Methionine gives this site its character, recurring along the helical face of a DUF5004 domain-containing protein from Cytophagales, with acidic residues nearby. An 86-residue minibinder is varied against this target, each candidate being built on the running best and compared with it. All structures are computed, and every change in binding is a model's estimate for that variant, not a measurement.

Target sequence: MNKILMVLLFCLPILVNAQKINKSDIIGTWTAIDGKITSTGLPADVKQMMTLMIDGFKESTWTFNENGTFRIKFKENLSPLMKEMKFLDNKLWKFNDSISQIRIGTKEDNYYHLVLTAKQANSGMIVYFSDTPIYLTLKKR

Starting binder: MSRREEPIPPANDAVVRRQLAKRGYEVSRIRKFRRDDGEIELDLETNRSDVSPMTASVTEGGLVEPRIKDKDGEVKRLFPFLLNRR

A model of the two together, with the target as the first chain:
């Protein structure tokens, strides 16, 4: 009886981990199709800036290469703020499976140019920004 | 543009230091200024000489937009963050 319970307890963590997004799920090319502000009660100027960021990321193509390189291509006619986000292109990326964290950047900046938490979605993934209250919905190409 | 130094609330100081530390910047000094046009700027002294001086603008709603000037004089923006929402 106790041996069966111990086996079941060991199996539970495996089942939880099997539902998590892993690195192989992230590799590939994605299009940002939508985004949303995750906080309520934001000051009007912050909400406006977050809306501009989401709009600027829409239609962008995100490429996570198996060799650890990252590319992002934005749509045309970006706002001045979003033109500056092009600094995110031509970076490195790494993934921490245990917390589902994508880090984009350089070794010098501790991969902290952009930090995201990835969640599985129907036919894609949702990436939550660690430092701003937005998420994007990415759909694999 | 002239600017006047103002005290920085301790809670905001702590948030700025924490957020920049995550990015690999240990901040030794934060000075807050208000410009004649009402905009708020932060001067940030860090442990990284290759990005000194670092500055940031702060919006009315508490969005911090850090910027660095590299050795060639080119301004680069870092990803923004919010001060405490409370």
């Amino acid at each position: 009886m106790n041996k069966i319970l111990m086996v079941l307890l060991f199996c539970l963590p495996i089942l939880v981990n099997a539902q998590k997004i892993n690195k192989s799920d992230i590799i590939g090319t994605w299009t940002a199709i939508d985004g949303k502000i995750t906080s309520t009660g934001l000051p009007a100027d912050v909400k406006q800036m977050m809306t501009l960021m989401i709009d600027g990321f829409k239609e962008s193509t995100w490429t996570f290469n198996e060799n650890g390189t990252f590319r992002i291509k934005f749509k045309e006619n970006l706002s001045p703020l979003m033109k500056e986000m092009k600094f995110l292109d031509n970076k490195l990326w790494k993934f921490n499976d245990s917390i589902s964290q994508i880090r984009i950047g350089t070794k010098e900046d501790n991969y902290y140019h952009l930090v995201l938490t990835a969640k599985q979605a129907n036919s894609g993934m949702i990436v939550y920004f660690s430092d701003t209250p937005i998420y994007l919905t990415l759909k694999k190409r | 543009m002239s600017r006047r130094e103002e005290p920085i609330p301790p809670a905001n100081d702590a948030v700025v230091r924490r957020q920049l530390a995550k990015r690999g910047y240990e901040v030794s000094r934060i000075r807050k200024f208000r410009r004649d046009d009402g905009e708020i700027e932060l001067d940030l002294e860090t442990n990284r000489s290759d990005v000194s001086p670092m500055t940031a603008s702060v919006t009315e709603g508490g969005l911090v937009e850090p910027r660095i000037k590299d050795k060639d004089g080119e301004v680069k923006r870092l990803f923004p963050f919010l001060l405490n929402r409370r």

## Candidate 1: two helix positions

Gln19→Asn and Lys22→Phe alter the binder's first helix, where the glutamine grazes target Asp131 and the lysine lies against target Tyr112. The modeled complex suggests that the pair loosens binding, and it is dropped. No reliable pose emerges, and neither replacement can be blamed alone.

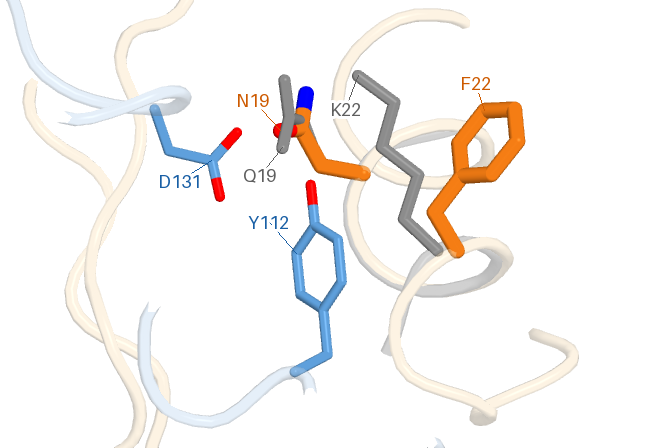
Gln19→Asn and Lys22→Phe overlaid on the earlier pose near target Tyr112 and Asp131, with old side chains gray, new ones orange and target residues blue. These views use one predicted model apiece and draw its polar contacts as dashes; the text follows the consensus of the predictions, so the two can differ.

## Candidate 2: strand position 77

Arg77→Ala removes a side chain that packs and forms a salt bridge with target Glu84. The replacement likely favors complex formation and enters the running best. Alanine still touches Glu84, while binder Arg67 takes over the salt bridge, perhaps because the smaller neighbor leaves it room.

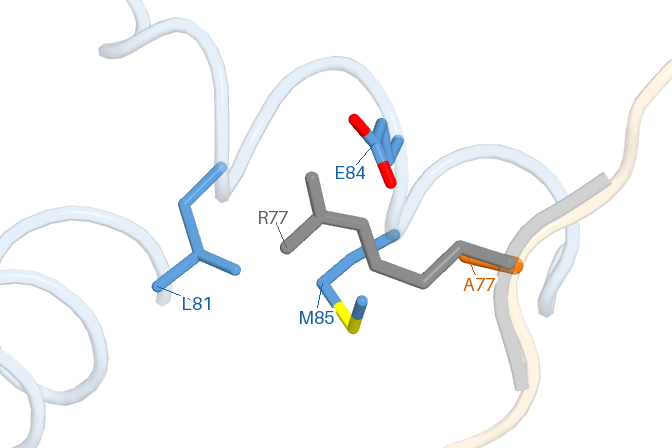
Arg77→Ala beside target Leu81, Glu84 and Met85.

## Candidate 3: loop position 81

Phe81→Asn replaces a ring that only brushes target Asp131. This should make binding much weaker, and phenylalanine stays. The complex cannot be modeled with confidence, and so slight a contact does not explain the loss.

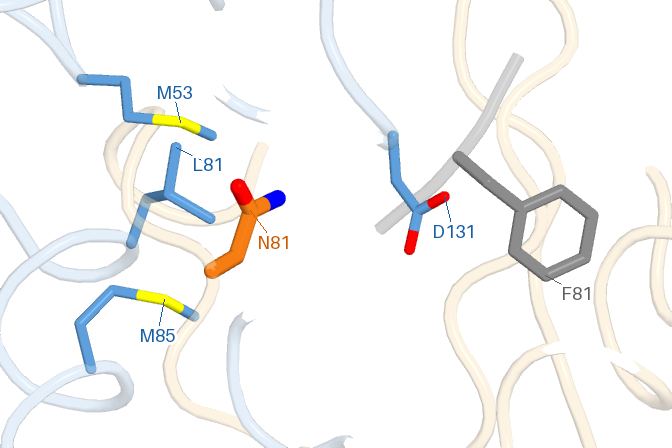
Phe81→Asn overlaid on the earlier pose near target Met53, Leu81, Met85 and Asp131.

## Candidate 4: loop position 80

Pro80→Leu changes a residue in light contact with target Met53, Asp131 and Thr132. The binder is predicted to hold the target far less firmly, so proline remains. The pose becomes uncertain, possibly because proline's ring braces the loop next to binder Phe79, which sits among hydrophobic target residues.

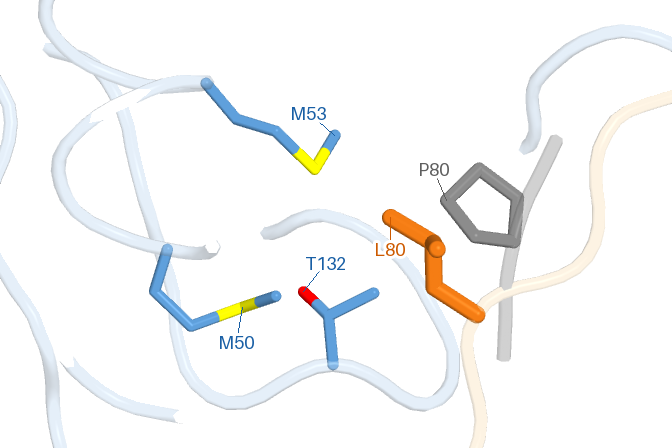
Pro80→Leu near target Met50, Met53 and Thr132.

## Candidate 5: strand position 77

Ala77→Pro replaces the methyl group resting on target Glu84. Modeling suggests looser binding, and alanine is kept. There is no dependable pose; proline lacks a backbone amide hydrogen and may disturb the strand.

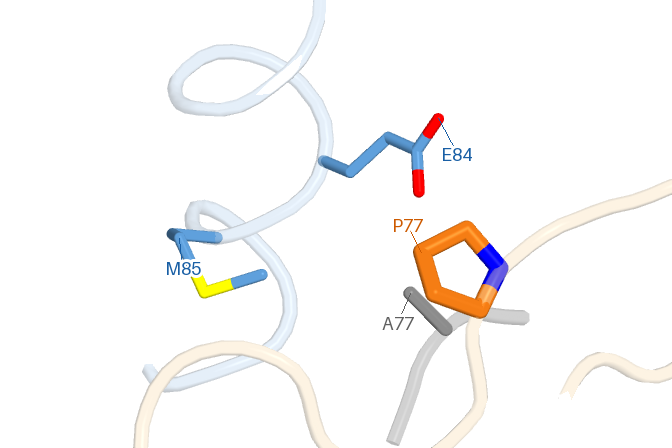
Ala77→Pro overlaid on the earlier pose near target Glu84 and Met85.

## Candidate 6: loop position 48

Arg48→Asn shortens a side chain that just reaches target Glu108. It likely leaves complex formation about the same, and is not adopted. Asparagine makes no lasting target contact, suggesting that arginine contributes little here.

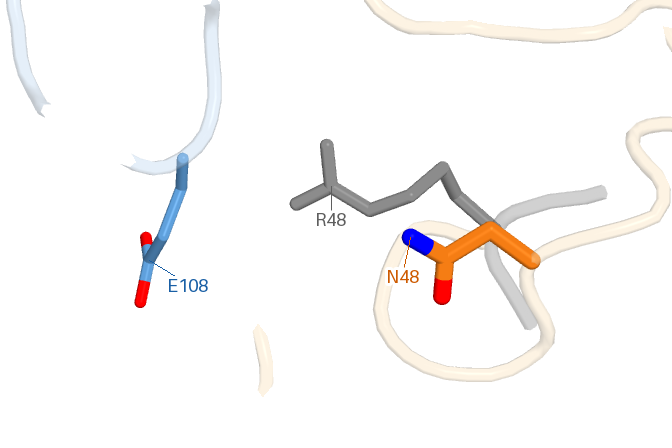
Arg48→Asn near target Glu108.

## Candidate 7: loop position 81

Phe81→Tyr adds a hydroxyl to the ring skimming target Asp131. Binding should be much weaker, and the running best stands. No convincing pose results. Both asparagine and tyrosine introduce polar groups, so the position may need a wholly nonpolar side chain, though the contacts do not show why.

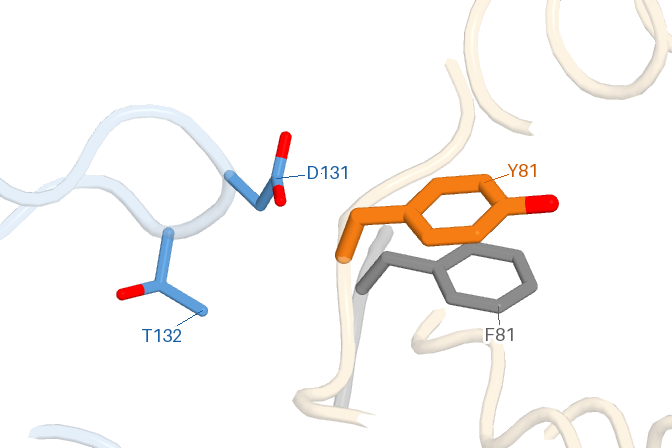
Phe81→Tyr near target Asp131 and Thr132.

## Candidate 8: loop position 61

Gly61→Phe puts a ring where the binder's backbone hydrogen-bonds to target Asp45. The binder is expected to grip far less firmly, and glycine is retained. The model finds no settled arrangement, plausibly because this close approach needs glycine's small size or backbone freedom.

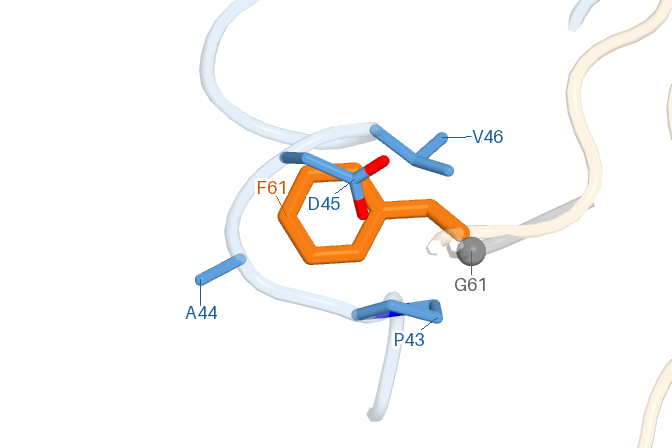
Gly61→Phe overlaid on the earlier pose near target Pro43, Ala44, Asp45 and Val46.

## Candidate 9: loop position 85

Arg85→Met removes a charge near the binder's C-terminus that has no steady partner on the target. The prediction is for much looser binding, and the replacement is discarded. The pose is unreliable, and the contacts offer no explanation.

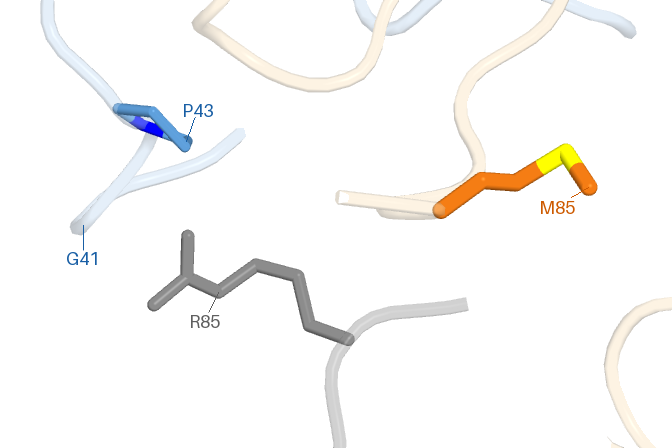
Arg85→Met overlaid on the earlier pose near target Gly41 and Pro43.

## Candidate 10: helix position 22

Lys22→Glu reverses the charge lying against target Tyr112. It likely disfavors complex formation strongly, so lysine stays. No trustworthy pose is found. Glutamate may be repelled by target Asp131, and both candidates that give up this lysine fare worse, consistent with a preference for a long, positive side chain.

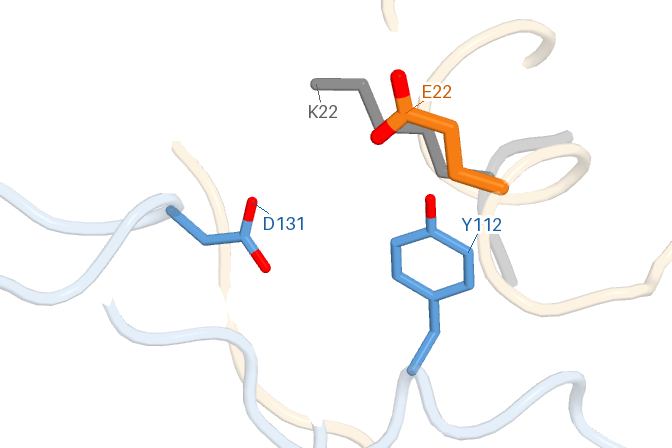
Lys22→Glu near target Tyr112 and Asp131.

## Candidate 11: loop position 80

Pro80→Lys places a flexible, charged residue where proline grazes target Met53, Asp131 and Thr132. This should weaken binding greatly, and it is set aside. As with leucine, the pose is uncertain; losses with such different side chains point toward proline's backbone constraint.

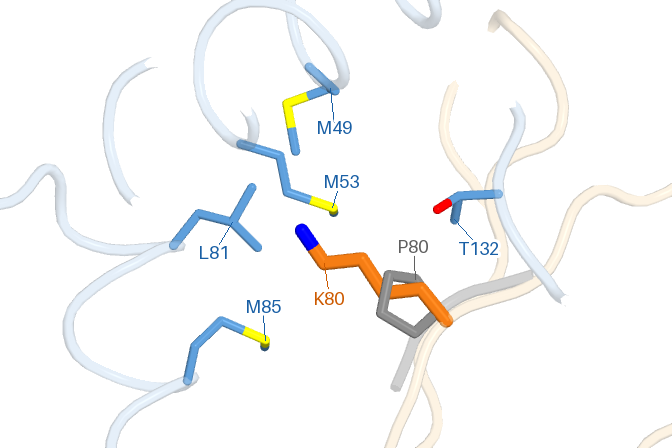
Pro80→Lys overlaid on the earlier pose near target Met49, Met53, Leu81, Met85 and Thr132.

## Candidate 12: strand position 63

Leu63→Phe enlarges a side chain nestled against target Met49 and Met50. The binder is predicted to hold the target far more firmly, and this becomes the running best. The ring keeps those contacts and reaches target Met53 and Leu81, probably filling space among flexible methionines, which pack well around aromatic groups. Binder Glu65 now lies near the similarly charged target Glu84.

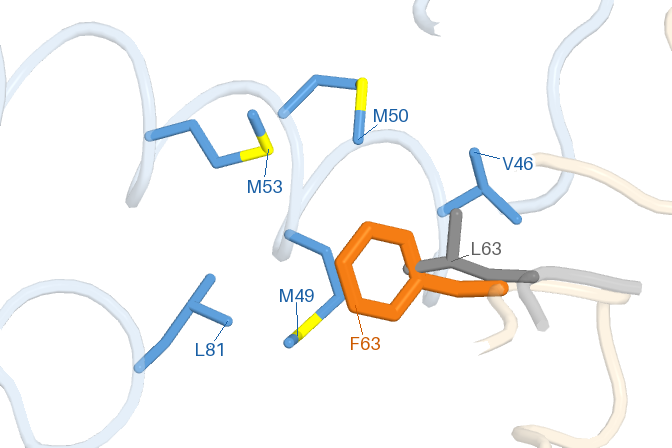
Leu63→Phe among target Val46, Met49, Met50, Met53 and Leu81.

## Candidate 13: strand position 67

Arg67→Ile replaces the salt-bridge partner of target Glu84. The modeled complex suggests looser binding, so arginine remains. Isoleucine packs against Glu84, but nonpolar contact apparently cannot make up for the lost charge pairing.

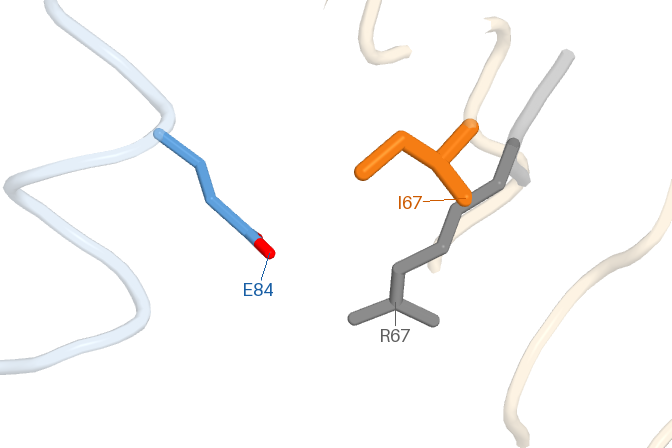
Arg67→Ile beside target Glu84.

## Candidate 14: loop and strand acids

Glu60→Gln changes a loop residue whose backbone hydrogen-bonds to target Asp45, and Glu65→Asp shortens the acid near target Glu84. Together they likely disfavor complex formation strongly, and neither is kept. The backbone bond survives, Asp65 grazes target Leu81, and binder Arg67 packs on Glu84. Binder Phe63 loses Leu81, which may matter, but the replacements' effects cannot be separated.

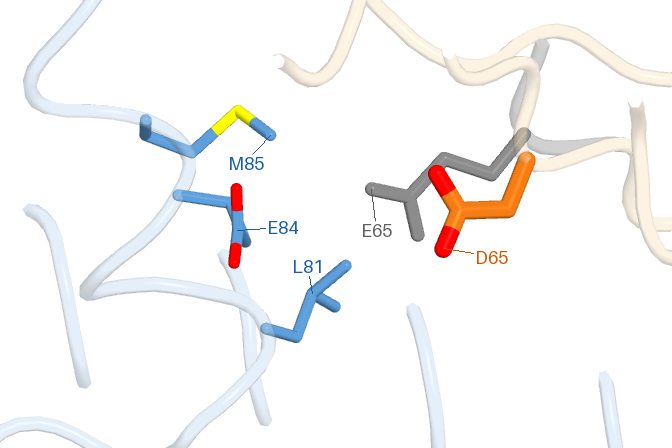
Glu65→Asp near target Leu81, Glu84 and Met85.

## Candidate 15: two loop positions

Glu60→Tyr alters the residue bonded through its backbone to target Asp45, while Phe79→Met replaces a ring surrounded by target Met53, Met85, Phe87, Leu88, Leu114 and Phe129. The pair should make binding much weaker and is rejected. Tyr60 only brushes Asp45, and Met79 retains just Met85, Leu88 and Leu114, although binder Ala77 gains target Phe87. Either the lost bond or the less well filled pocket could be responsible.

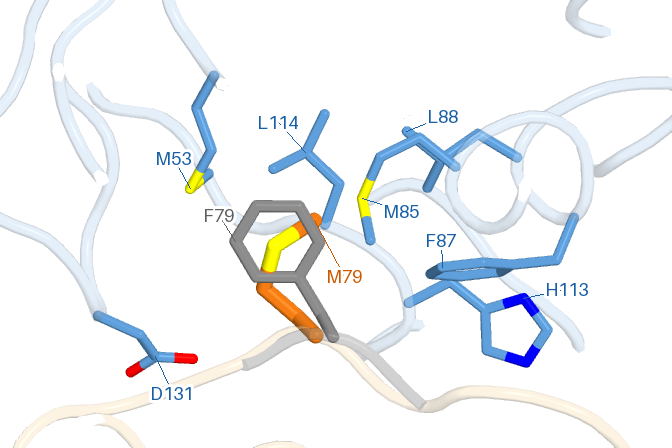
Phe79→Met near target Met53, Met85, Phe87, Leu88, His113, Leu114 and Asp131.

## Candidate 16: helix and strand positions

Gln19→Lys changes the residue grazing target Asp131, and Glu65→Leu replaces the acid near target Glu84. The binder is expected to hold the target more firmly, and both join the running best. Lys19 forms a salt bridge with Asp131, against which binder Phe81 now packs, while Leu65 lightly touches target Leu81, Glu84 and Met85. Added attraction and relieved repulsion may both help, though neither is tested alone.

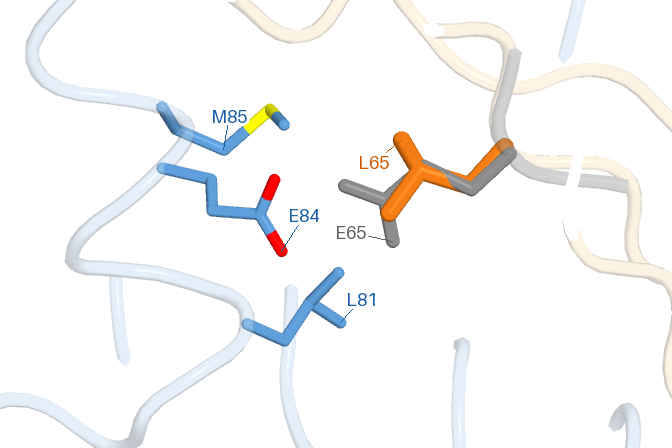
Glu65→Leu near target Leu81, Glu84 and Met85.

## Candidate 17: two strand positions

Phe63→Leu shrinks the residue contacting target Met49, Met50, Met53 and Leu81, and Ala77→Arg lengthens the one resting on target Glu84. Modeling suggests much looser binding, and the running best is unchanged. Leu63 reaches only Met49 and Met50. Arg77 packs on target Glu84 and Met85 and pairs with the glutamate, while binder Arg67 loses that salt bridge and binder Pro80 loses Met85. The result agrees with the earlier single replacements, which this pair undoes.

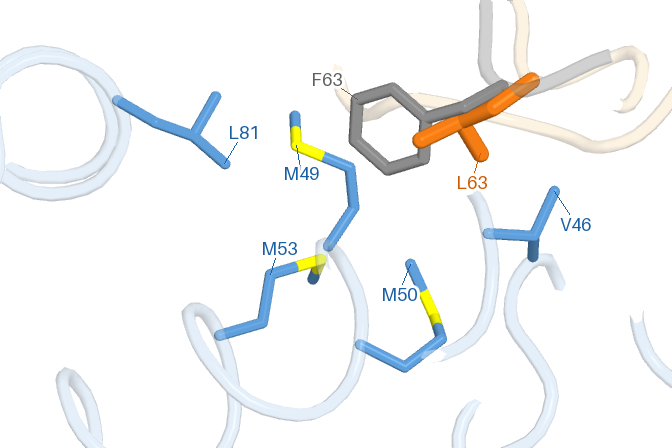
Phe63→Leu among target Val46, Met49, Met50, Met53 and Leu81.

## Candidate 18: loop position 60

Glu60→Ser trims the residue whose backbone bonds to target Asp45. It likely leaves complex formation essentially unaffected, and is not carried forward. The bond persists, suggesting that the glutamate side chain is dispensable. Binder Ile68, Phe79 and Arg85 gain contacts with target Phe87, Phe57 and the Ser130 backbone, respectively, without evident benefit.

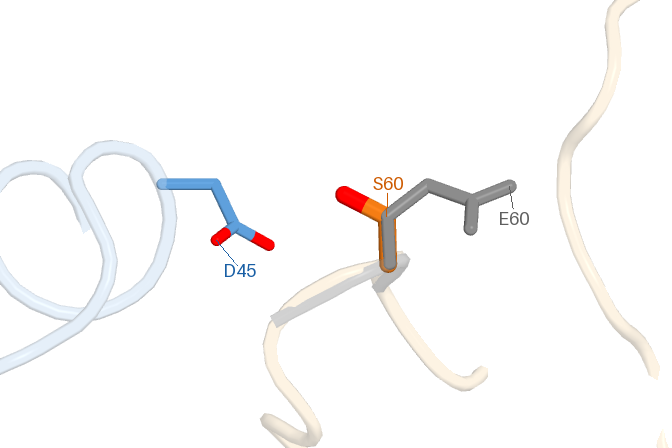
Glu60→Ser beside target Asp45.

## The resulting design

The best design overall is candidate 16, carrying Gln19→Lys, Leu63→Phe, Glu65→Leu and Arg77→Ala. Its interface is modeled confidently, and it is predicted to bind far better than the starting design.

Final binder: MSRREEPIPPANDAVVRRKLAKRGYEVSRIRKFRRDDGEIELDLETNRSDVSPMTASVTEGGFVLPRIKDKDGEVKALFPFLLNRR

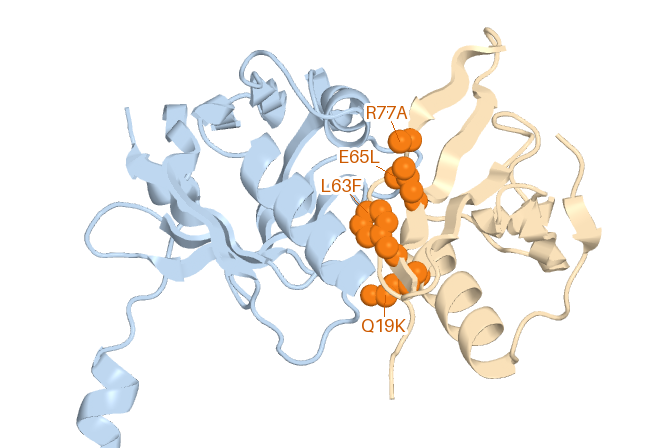
The final complex, with the target pale blue, the binder pale orange and side chains that differ from the start as orange spheres.

## What the target wants

The predictions favor aromatic packing on the target's methionine-rich face. Binder Phe63 covers target Met49, Met50, Met53 and Leu81, outdoing leucine. Binder Phe79 lies among target Met53, Met85, Leu88, Leu114 and Phe129, although its importance is never isolated. The adjoining loop does best with rigid Pro80 and nonpolar Phe81, while binder Leu82 rests on target Val46 and Pro133.

Around this core, the predictions favor positive partners for the target's acids: binder Arg67 for Glu84, and Lys19 and Arg23 for Asp131, with Lys22 against target Tyr112. Binder position 77 prefers a small alanine, and position 65 appears to suit an uncharged residue. Target Asp45 takes hydrogen bonds from binder Thr59 and the backbone at 60 and 61, where serine is tolerated at the former and glycine favored at the latter.

The modeled results argue against bulk at binder position 61, proline at 77, polar groups at 81, and acids facing target Glu84 or Asp131. They also favor keeping binder Pro80 and Arg85, a reminder that residues with little direct contact are not necessarily free to change.